# Side-chain preferences of a minibinder against a PBP domain-containing protein

The target is a PBP domain-containing protein from Gammaproteobacteria: MNIKFAVAGFALWACSAFATEVVTHPAVAMDQLTVTQLRAIYSMRQQNWPDGTTIRVFVLSAKNPIHQSFAKEKLQMFPYQLDRIWQKITYSGLGSAPVVLASEQQMREVVANTEGAIGYIENSDELSKLKVIHVTQ

The starting design is a helical minibinder of 86 residues: SDELRRLRRKIRRLIRKVDRLFQMMEDFPDDEESRELIEDLEMLRRNLERALARSEEGDEELDFDYDFVREQYEDVRELVERRARQ

Predicted starting complex, target first:
């Protein structure tokens, strides 16, 4: 039951072949974001990169397992917390929710071709057209 | 600061409340719904421990993130208590 102590030094994240990666358009000048900064972006509280470029936020549908992993692992939030935030923004008229894309393949294409874009993918062995952002605590 | 000490006390209280929810779950059937709630509680426990560490390090951004973990607790508590009435 409490295996946390025995394996902490080793198997902690044994190369997580299925890790979700946060990605941006290659022209975004950030190499890393804290969890707090990522939450501010995905809750739509931060609308611009430091150089003034508009952040264009893309997501997959709430039922997509990649989205669920992104919310839990990278934002450290329950997926339905995000849904509530976005519904509130939409209902109030105070802003726009993220654009929902149909698939991971579309996420890769849109993020690579949209200035200021941020999204996420599951397979990290991709690529030359995307910039991987390291998420720190 | 006084704000970080106040947040630290609130976080410690939430950790104790999460531990009590784990105790309530001991009487639940071993089914998929119960396993999913346990996973949510475990995630919440980890998030609270991270927040506690940040409070000890003097992280001034903690105030923004505290609301998310408090909401996580309130949501999971409601689900556990609803399940317990079943």
């Amino acid at each position: 039951m409490n295996i946390k102590f025995a394996v902490a030094g080793f198997a902690l994240w044994a190369c997580s072949a299925f890790a979700t990666e946060v990605v941006t358009h290659p022209a975004v000048a950030m190499d890393q974001l804290t969890v707090t900064q990522l939450r501010a972006i995905y809750s739509m509280r931060q609308q611009n990169w430091p150089d003034g470029t508009t952040i264009r936020v893309f997501v997959l549908s709430a039922k997509n397992p990649i989205h669920q992993s992104f919310a839990k692992e990278k934002l450290q939030m329950f997926p339905y917390q995000l849904d509530r935030i976005w519904q509130k923004i939409t209902y109030s008229g105070l802003g726009s929710a993220p654009v929902v894309l149909a698939s991971e393949q579309q996420m890769r294409e849109v993020v690579a071709n949209t200035e200021g874009a941020i999204g996420y993918i599951e397979n990290s062995d991709e690529l030359s057209k995307l910039k991987v952002i390291h998420v720190t605590q | 600061s006084d704000e970080l000490r106040r947040l630290r006390r609130k976080i410690r209280r939430l950790i104790r409340k999460v531990d009590r929810l784990f105790q309530m779950m001991e009487d639940f059937p071993d089914d998929e719904e119960s396993r999913e709630l346990i996973e949510d509680l475990e995630m919440l426990r980890r998030n609270l421990e991270r927040a506690l560490a940040r409070s000890e390090e003097g992280d001034e951004e903690l105030d923004f993130d505290y609301d998310f973990v408090r909401e996580q607790y309130e949501d999971v508590r409601e689900l556990v208590e609803r399940r317990a009435r079943q």

The binding site centres on a target loop carrying Q76, M77 and F78, flanked by the helical residues K72, Y80, Q81 and R84. Target T36, R39, A40 and R45 form an adjoining patch. The binder presents its second and third helices to this surface, and both reach the loop.

All structures and changes in binding described here come from computation, not from laboratory measurement. Each variant is built from and compared with the best design so far, called the reference.

## Helix 3 against the target loop and R39

The D65E+Q72L variant, built from the starting design, is predicted to be the weaker binder and is set aside. Binder D65 hydrogen-bonds to target T36 and forms a salt bridge with R39, whereas the longer glutamate keeps only the bridge. Binder Q72 hydrogen-bonds to target Q81 and the backbone of Q76. Leucine still lies against target F78 but has no polar group for these bonds, and the binder shifts. The lost hydrogen bonds plausibly explain the result, although the mutations cannot be judged separately.

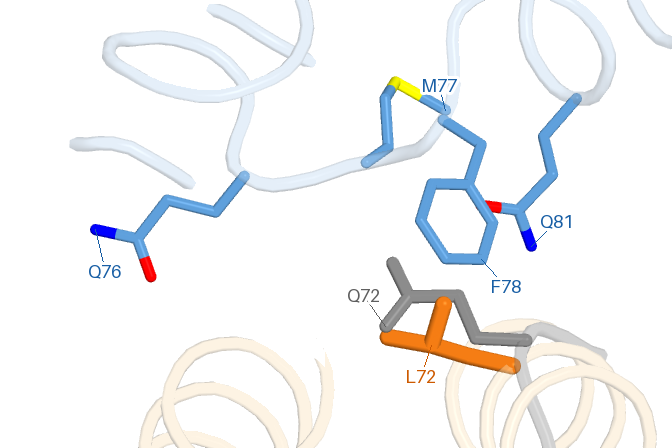
Binder Q72L beside target Q76, M77, F78 and Q81, with the old side chain gray, the new one orange and target residues blue. These views use one predicted model apiece and draw its polar contacts as dashes; the text goes by what most predictions agree on, which may be fewer bonds.

The binder bearing F68M is expected to hold the target far less well than the reference. Binder F68 rests against target R39 and M77, and its backbone hydrogen-bonds to Q81. Methionine preserves the packing, but the binder moves, losing that bond and the one between its N47 and the target Q76 backbone. A flexible side chain may locate helix 3 less precisely.

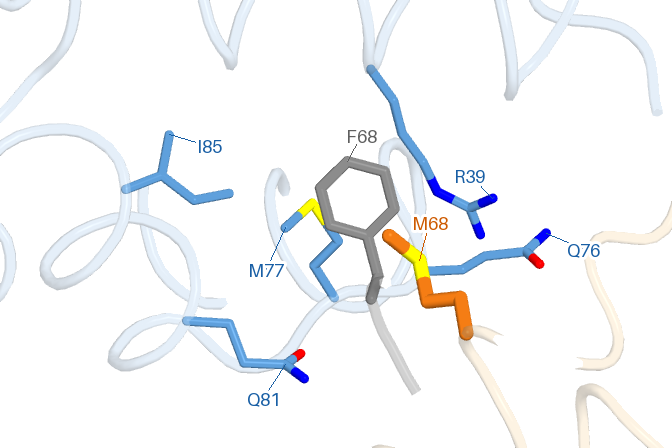
Binder F68M among target R39, Q76, M77, Q81 and I85.

The computed outcome of F68I is an improvement, and this variant becomes the reference. Isoleucine retains the packing against target R39 and M77 and the backbone hydrogen bond to Q81. The pose again changes, with binder F64 leaving target T36 and A40. No added contact explains the gain, but a compact, β-branched side chain may seat the helix better than a ring or a flexible chain.

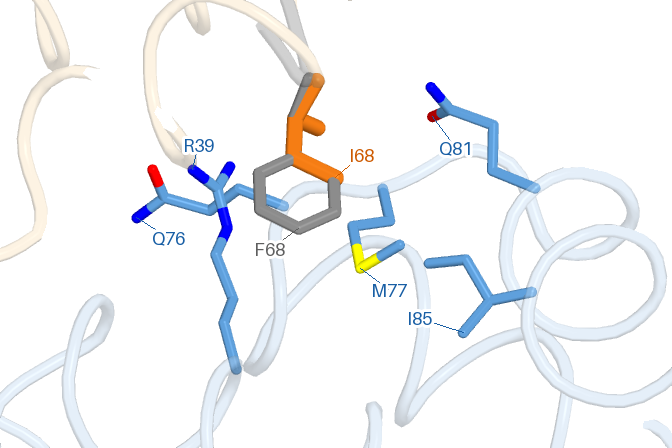
Binder F68I among target R39, Q76, M77, Q81 and I85.

## Helix 2 over the loop, and positions behind it

Set against the reference, L14K+M43F is predicted to bind more tightly, and both mutations are carried forward. Binder position 14, in helix 1, has no persistent target contact with either side chain. At position 43, in helix 2, phenylalanine covers target K72, Q76, M77 and F78, as methionine does. Its broad, rigid ring may fit this surface more closely, although this pair alone cannot assign the credit.

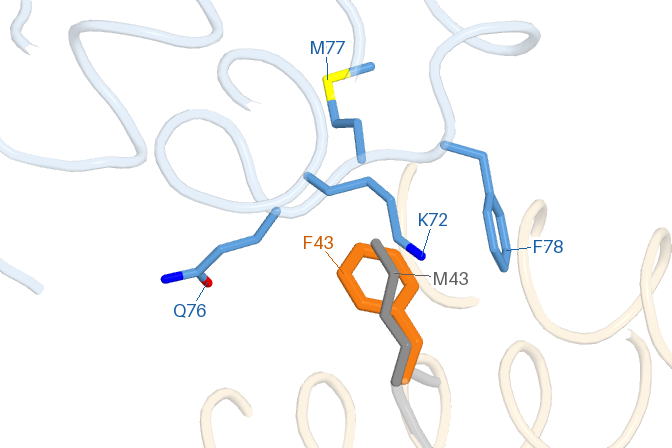
Binder M43F with target K72, Q76, M77 and F78.

With Q23E+E42Q, the binder likely ranks alongside the reference in predicted binding, so the reference stands. The mutations add a negative charge to helix 1 and remove one from helix 2, at positions that do not engage the target before or after.

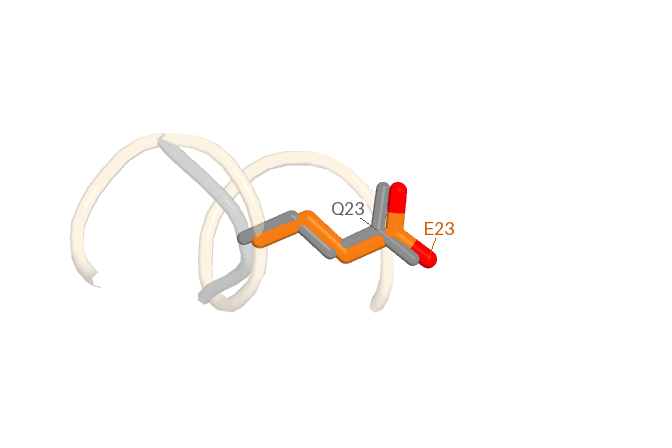
Binder Q23E, with no target residue near enough to draw.

## The edge at target F78, Y80 and R84

The E71Q+E74I variant is modelled as neither stronger nor weaker than the reference and is not kept. Binder E71, in helix 3, forms a salt bridge with target R84 and a hydrogen bond with Q81, whereas glutamine only grazes them. Position 74 stays out of the interface. The bridge appears dispensable, perhaps because binder D75 also pairs with target R84.

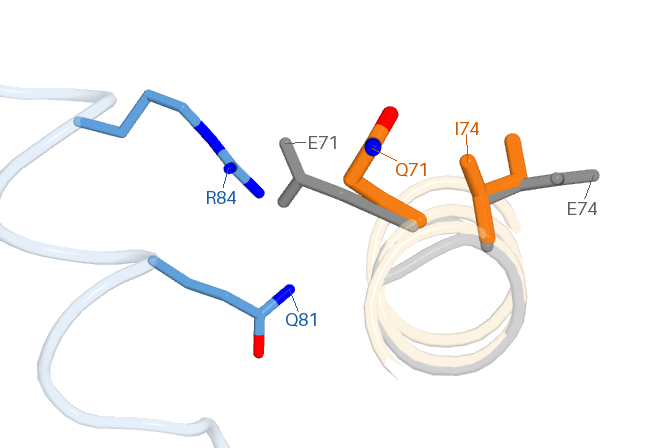
Binder E71Q+E74I with target Q81 and R84.

The binder bearing D40Y is predicted to adhere far worse than the reference. Aspartate and tyrosine at this helix 2 position both lie against target F78, but with tyrosine the binder is displaced. Binder N47 loses its hydrogen bond to the target Q76 backbone, and packing against target R39 and T36 diminishes. An aromatic partner for F78 is chemically reasonable, yet there seems to be too little room for one here.

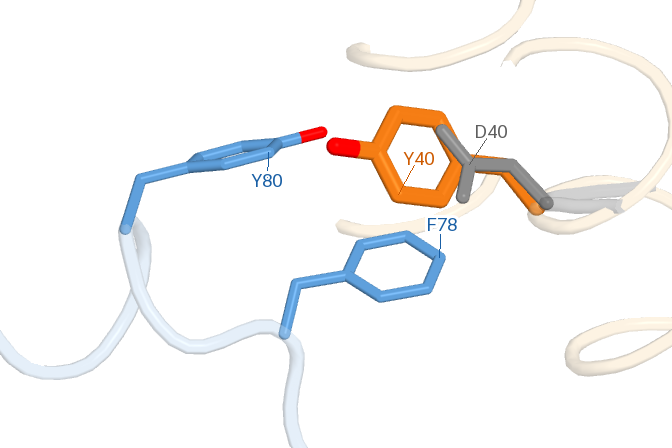
Binder D40Y near target F78 and Y80, with the old binder laid onto the new pose.

For predicted engagement of the target, L79M brings no change. Binder L79, in helix 3, makes no lasting target contact, and methionine only brushes target Y80, probably burying too little surface to matter.

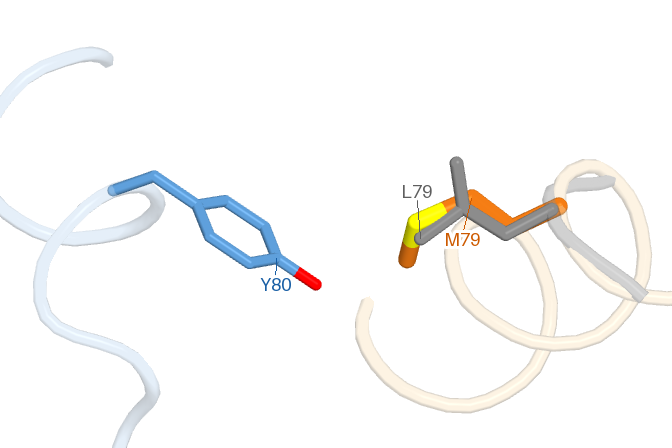
Binder L79M beside target Y80.

Compared directly, the E56L variant and the reference are computed to bind equally. Neither the charged nor the hydrophobic side chain at this helix 2 position holds a contact with the target.

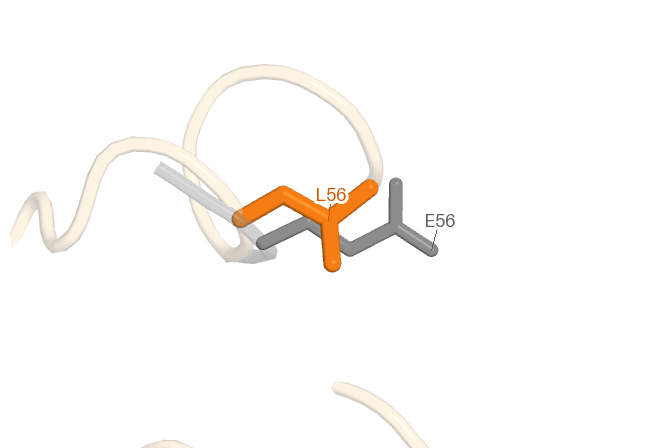
Binder E56L, with no target residue within drawing range.

With E71Q alone, the binder is expected to rank level with the reference. The neutral amide gives up the salt bridge to target R84 and merely skims Q81. This suggests that E74I is not masking a penalty in the earlier pair.

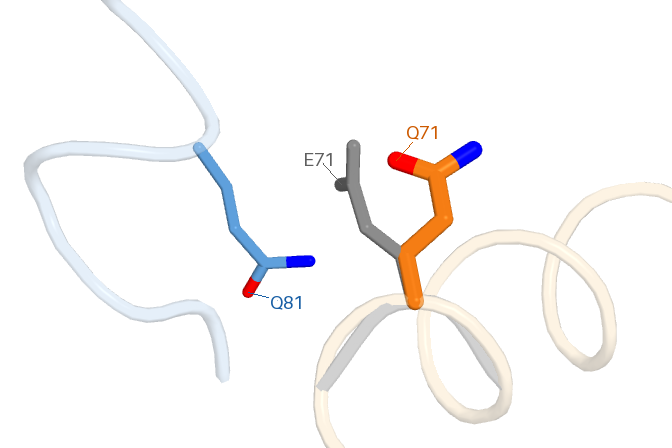
Binder E71Q near target Q81, with the old binder superposed on the new pose.

## The centre of helix 3 and the binder's outlying positions

The M25V variant is predicted to be no stronger and no weaker than the reference. Both hydrophobic side chains sit in helix 1, away from the target.

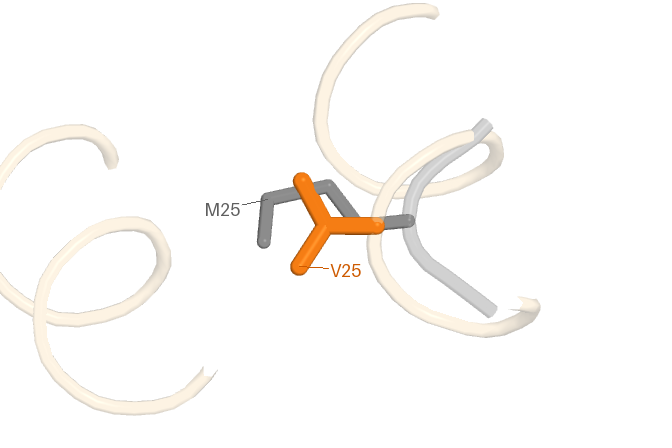
Binder M25V, with the old binder laid onto the new pose and no target residue close enough to show.

The binder bearing E56L+Q72N is modelled to grip the target far worse than the reference. Position 56 remains outside the interface, and E56L alone is neutral, which implicates Q72N. Asparagine still lies against target F78 and Q81 but loses the hydrogen bonds to Q81 and the Q76 backbone. Binder F64 and I68 also lose their packing against target R39. Shorter by one methylene, the side chain apparently cannot bring its amide within reach. Leucine forfeits the same bonds, so packing alone seems insufficient here.

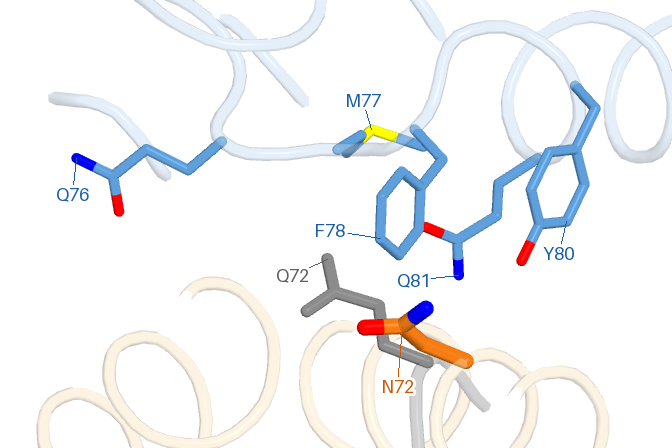
Binder Q72N among target Q76, M77, F78, Y80 and Q81.

The computed effect of E49R on binding is negligible. It reverses a charge on helix 2, but neither side chain settles against the target.

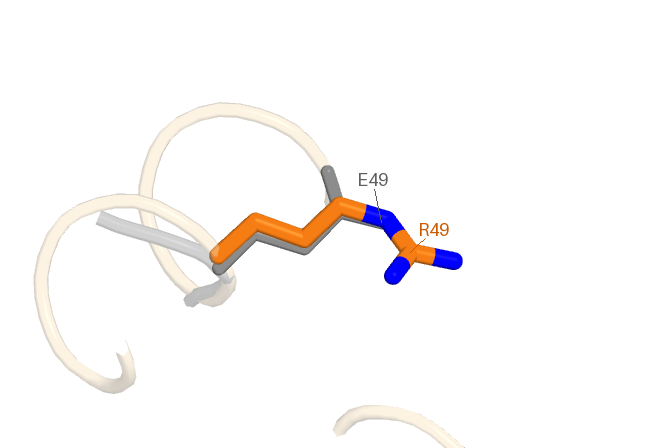
Binder E49R, with no target residue near enough to appear.

Relative to the reference, I68W+E71A is predicted to bind far more weakly. Tryptophan keeps contact with target R39 and M77 and reaches I85, but the backbone hydrogen bond to Q81 disappears. Alanine loses the salt bridge to target R84 and the hydrogen bond to Q81. The binder shifts, and its F64 leaves target R39 and R45. Since E71Q is tolerated, the bulky indole is the likelier cause, although E71A is not tested alone.

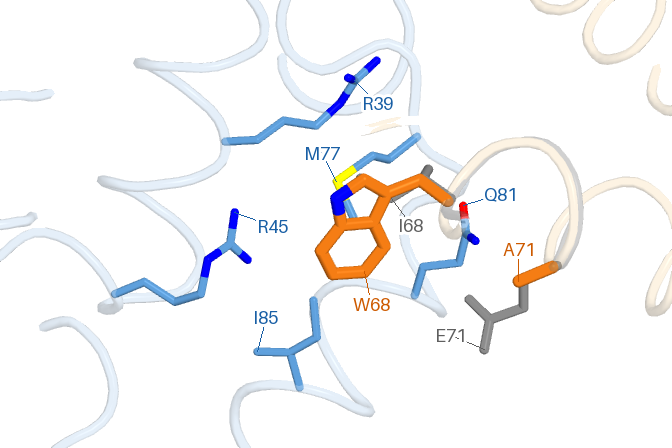
Binder I68W+E71A with target R39, R45, M77, Q81 and I85, the old binder overlaid on the new pose.

With R20E, the binder likely matches the reference in predicted affinity. This charge reversal lies in helix 1, where neither residue has a stable partner on the target.

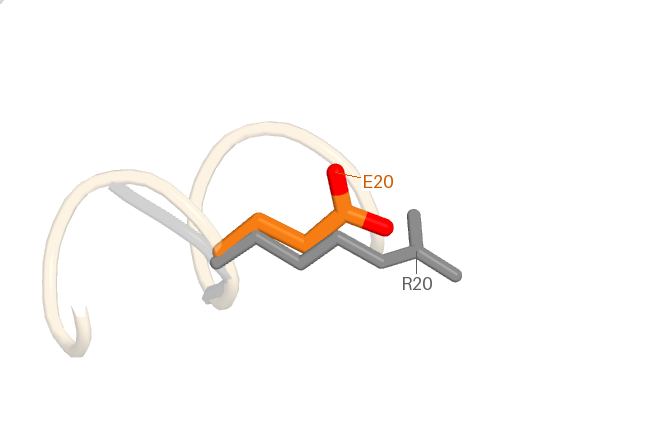
Binder R20E, with the old binder superposed on the new pose and no target residue in range.

## Around target Q76 and T36

The N47Y+R50L variant is computed to be a far weaker binder than the reference. In helix 2 of the reference, N47 hydrogen-bonds to the backbone of target Q76, and R50 leans against the same residue. The variant cannot be placed reliably on the target, so its contacts are unknown. Replacing a small backbone-binding amide with a large ring may be disruptive, but either mutation could be responsible.

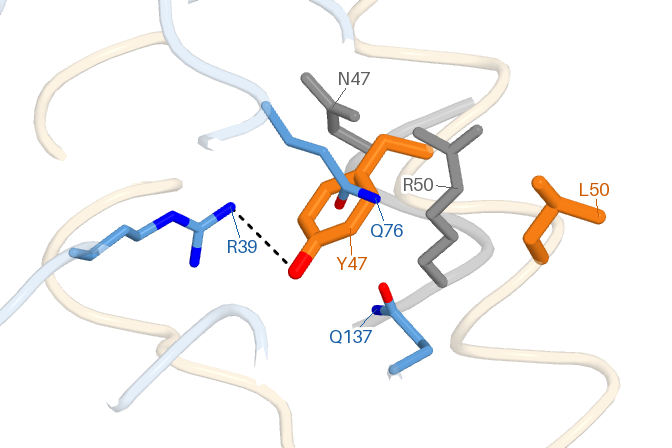
Binder N47Y+R50L with target R39, Q76 and Q137.

The binder bearing E61D is expected to stick as well as the reference. This binder loop residue only grazes target T36 in either form, so shortening it while keeping its charge alters little.

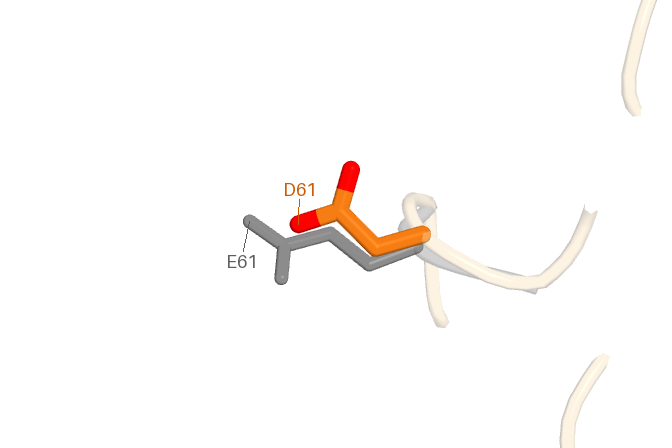
Binder E61D, with no target residue close enough to draw.

The predicted outcome of the reversion F43M is a loss, so phenylalanine stays. Methionine meets the same target residues, K72, Q76, M77 and F78, and a new hydrogen bond from binder R50 to target Q76 does not compensate. Because binder K14 is retained, this variant isolates position 43 and supports crediting the ring for the earlier gain, presumably through closer packing.

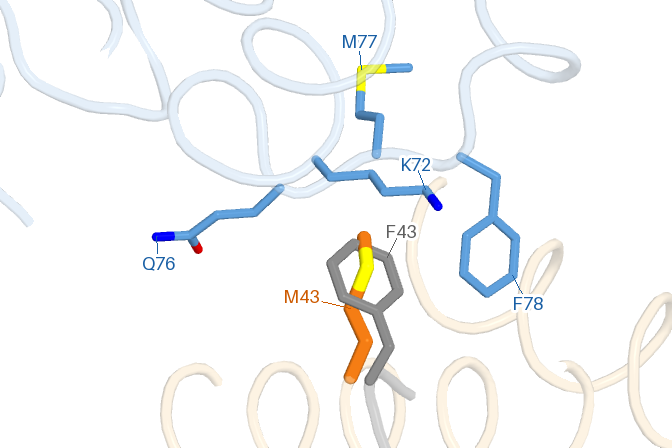
Binder F43M with target K72, Q76, M77 and F78.

Side by side, the E61Q variant and the reference are modelled to bind the same. Glutamate at this loop position skims target T36, and glutamine also lightly touches A40 and R45. Binder F64 gains contact with target S43, while the binder's R54 hydrogen bond and D65 packing at target T36 are lost. These peripheral changes seem either minor or offsetting.

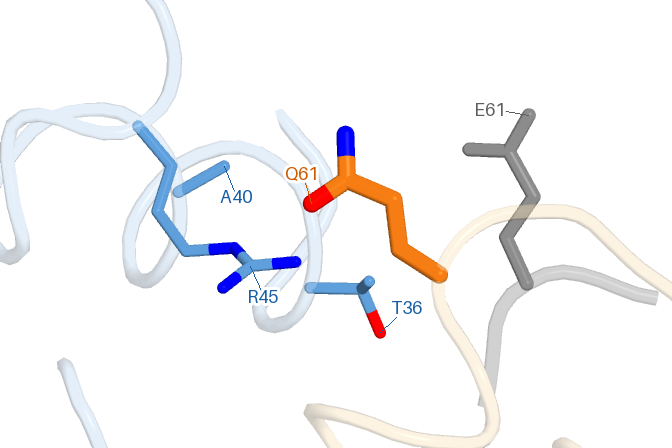
Binder E61Q near target T36, A40 and R45, with the old binder laid onto the new pose.

## The interface as a whole

The best design carries L14K+M43F+F68I. It is predicted to bind far better than the starting design, with a confidently modelled interface.

Its sequence is: SDELRRLRRKIRRKIRKVDRLFQMMEDFPDDEESRELIEDLEFLRRNLERALARSEEGDEELDFDYDIVREQYEDVRELVERRARQ

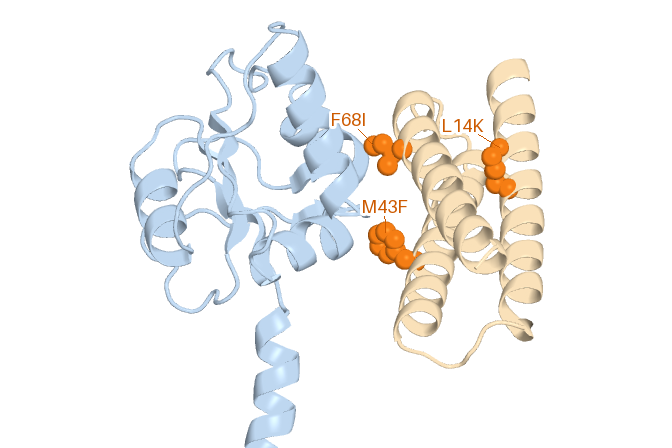
The final complex, with the target pale blue, the binder pale orange and the side chains from L14K+M43F+F68I as orange spheres.

The predictions favor a binder that combines well-fitted hydrophobic packing on the target's Q76–F78 loop with hydrogen bonds to its backbone. Binder position 43 does better with phenylalanine than methionine, and position 68 does best with compact, branched isoleucine. Position 72 favors glutamine, which has the length and polarity to bond with target Q81 and the Q76 backbone. Binder N47, R50 and D65 are worth retaining, although the evidence for them comes from paired mutations.

The predictions disfavor a large ring at binder position 40, methionine and probably tryptophan at 68, and a shorter or probably a nonpolar side chain at 72. The salt bridge from binder E71 appears optional, and the changes tried at the rim or away from the interface offer no evident gain in predicted binding.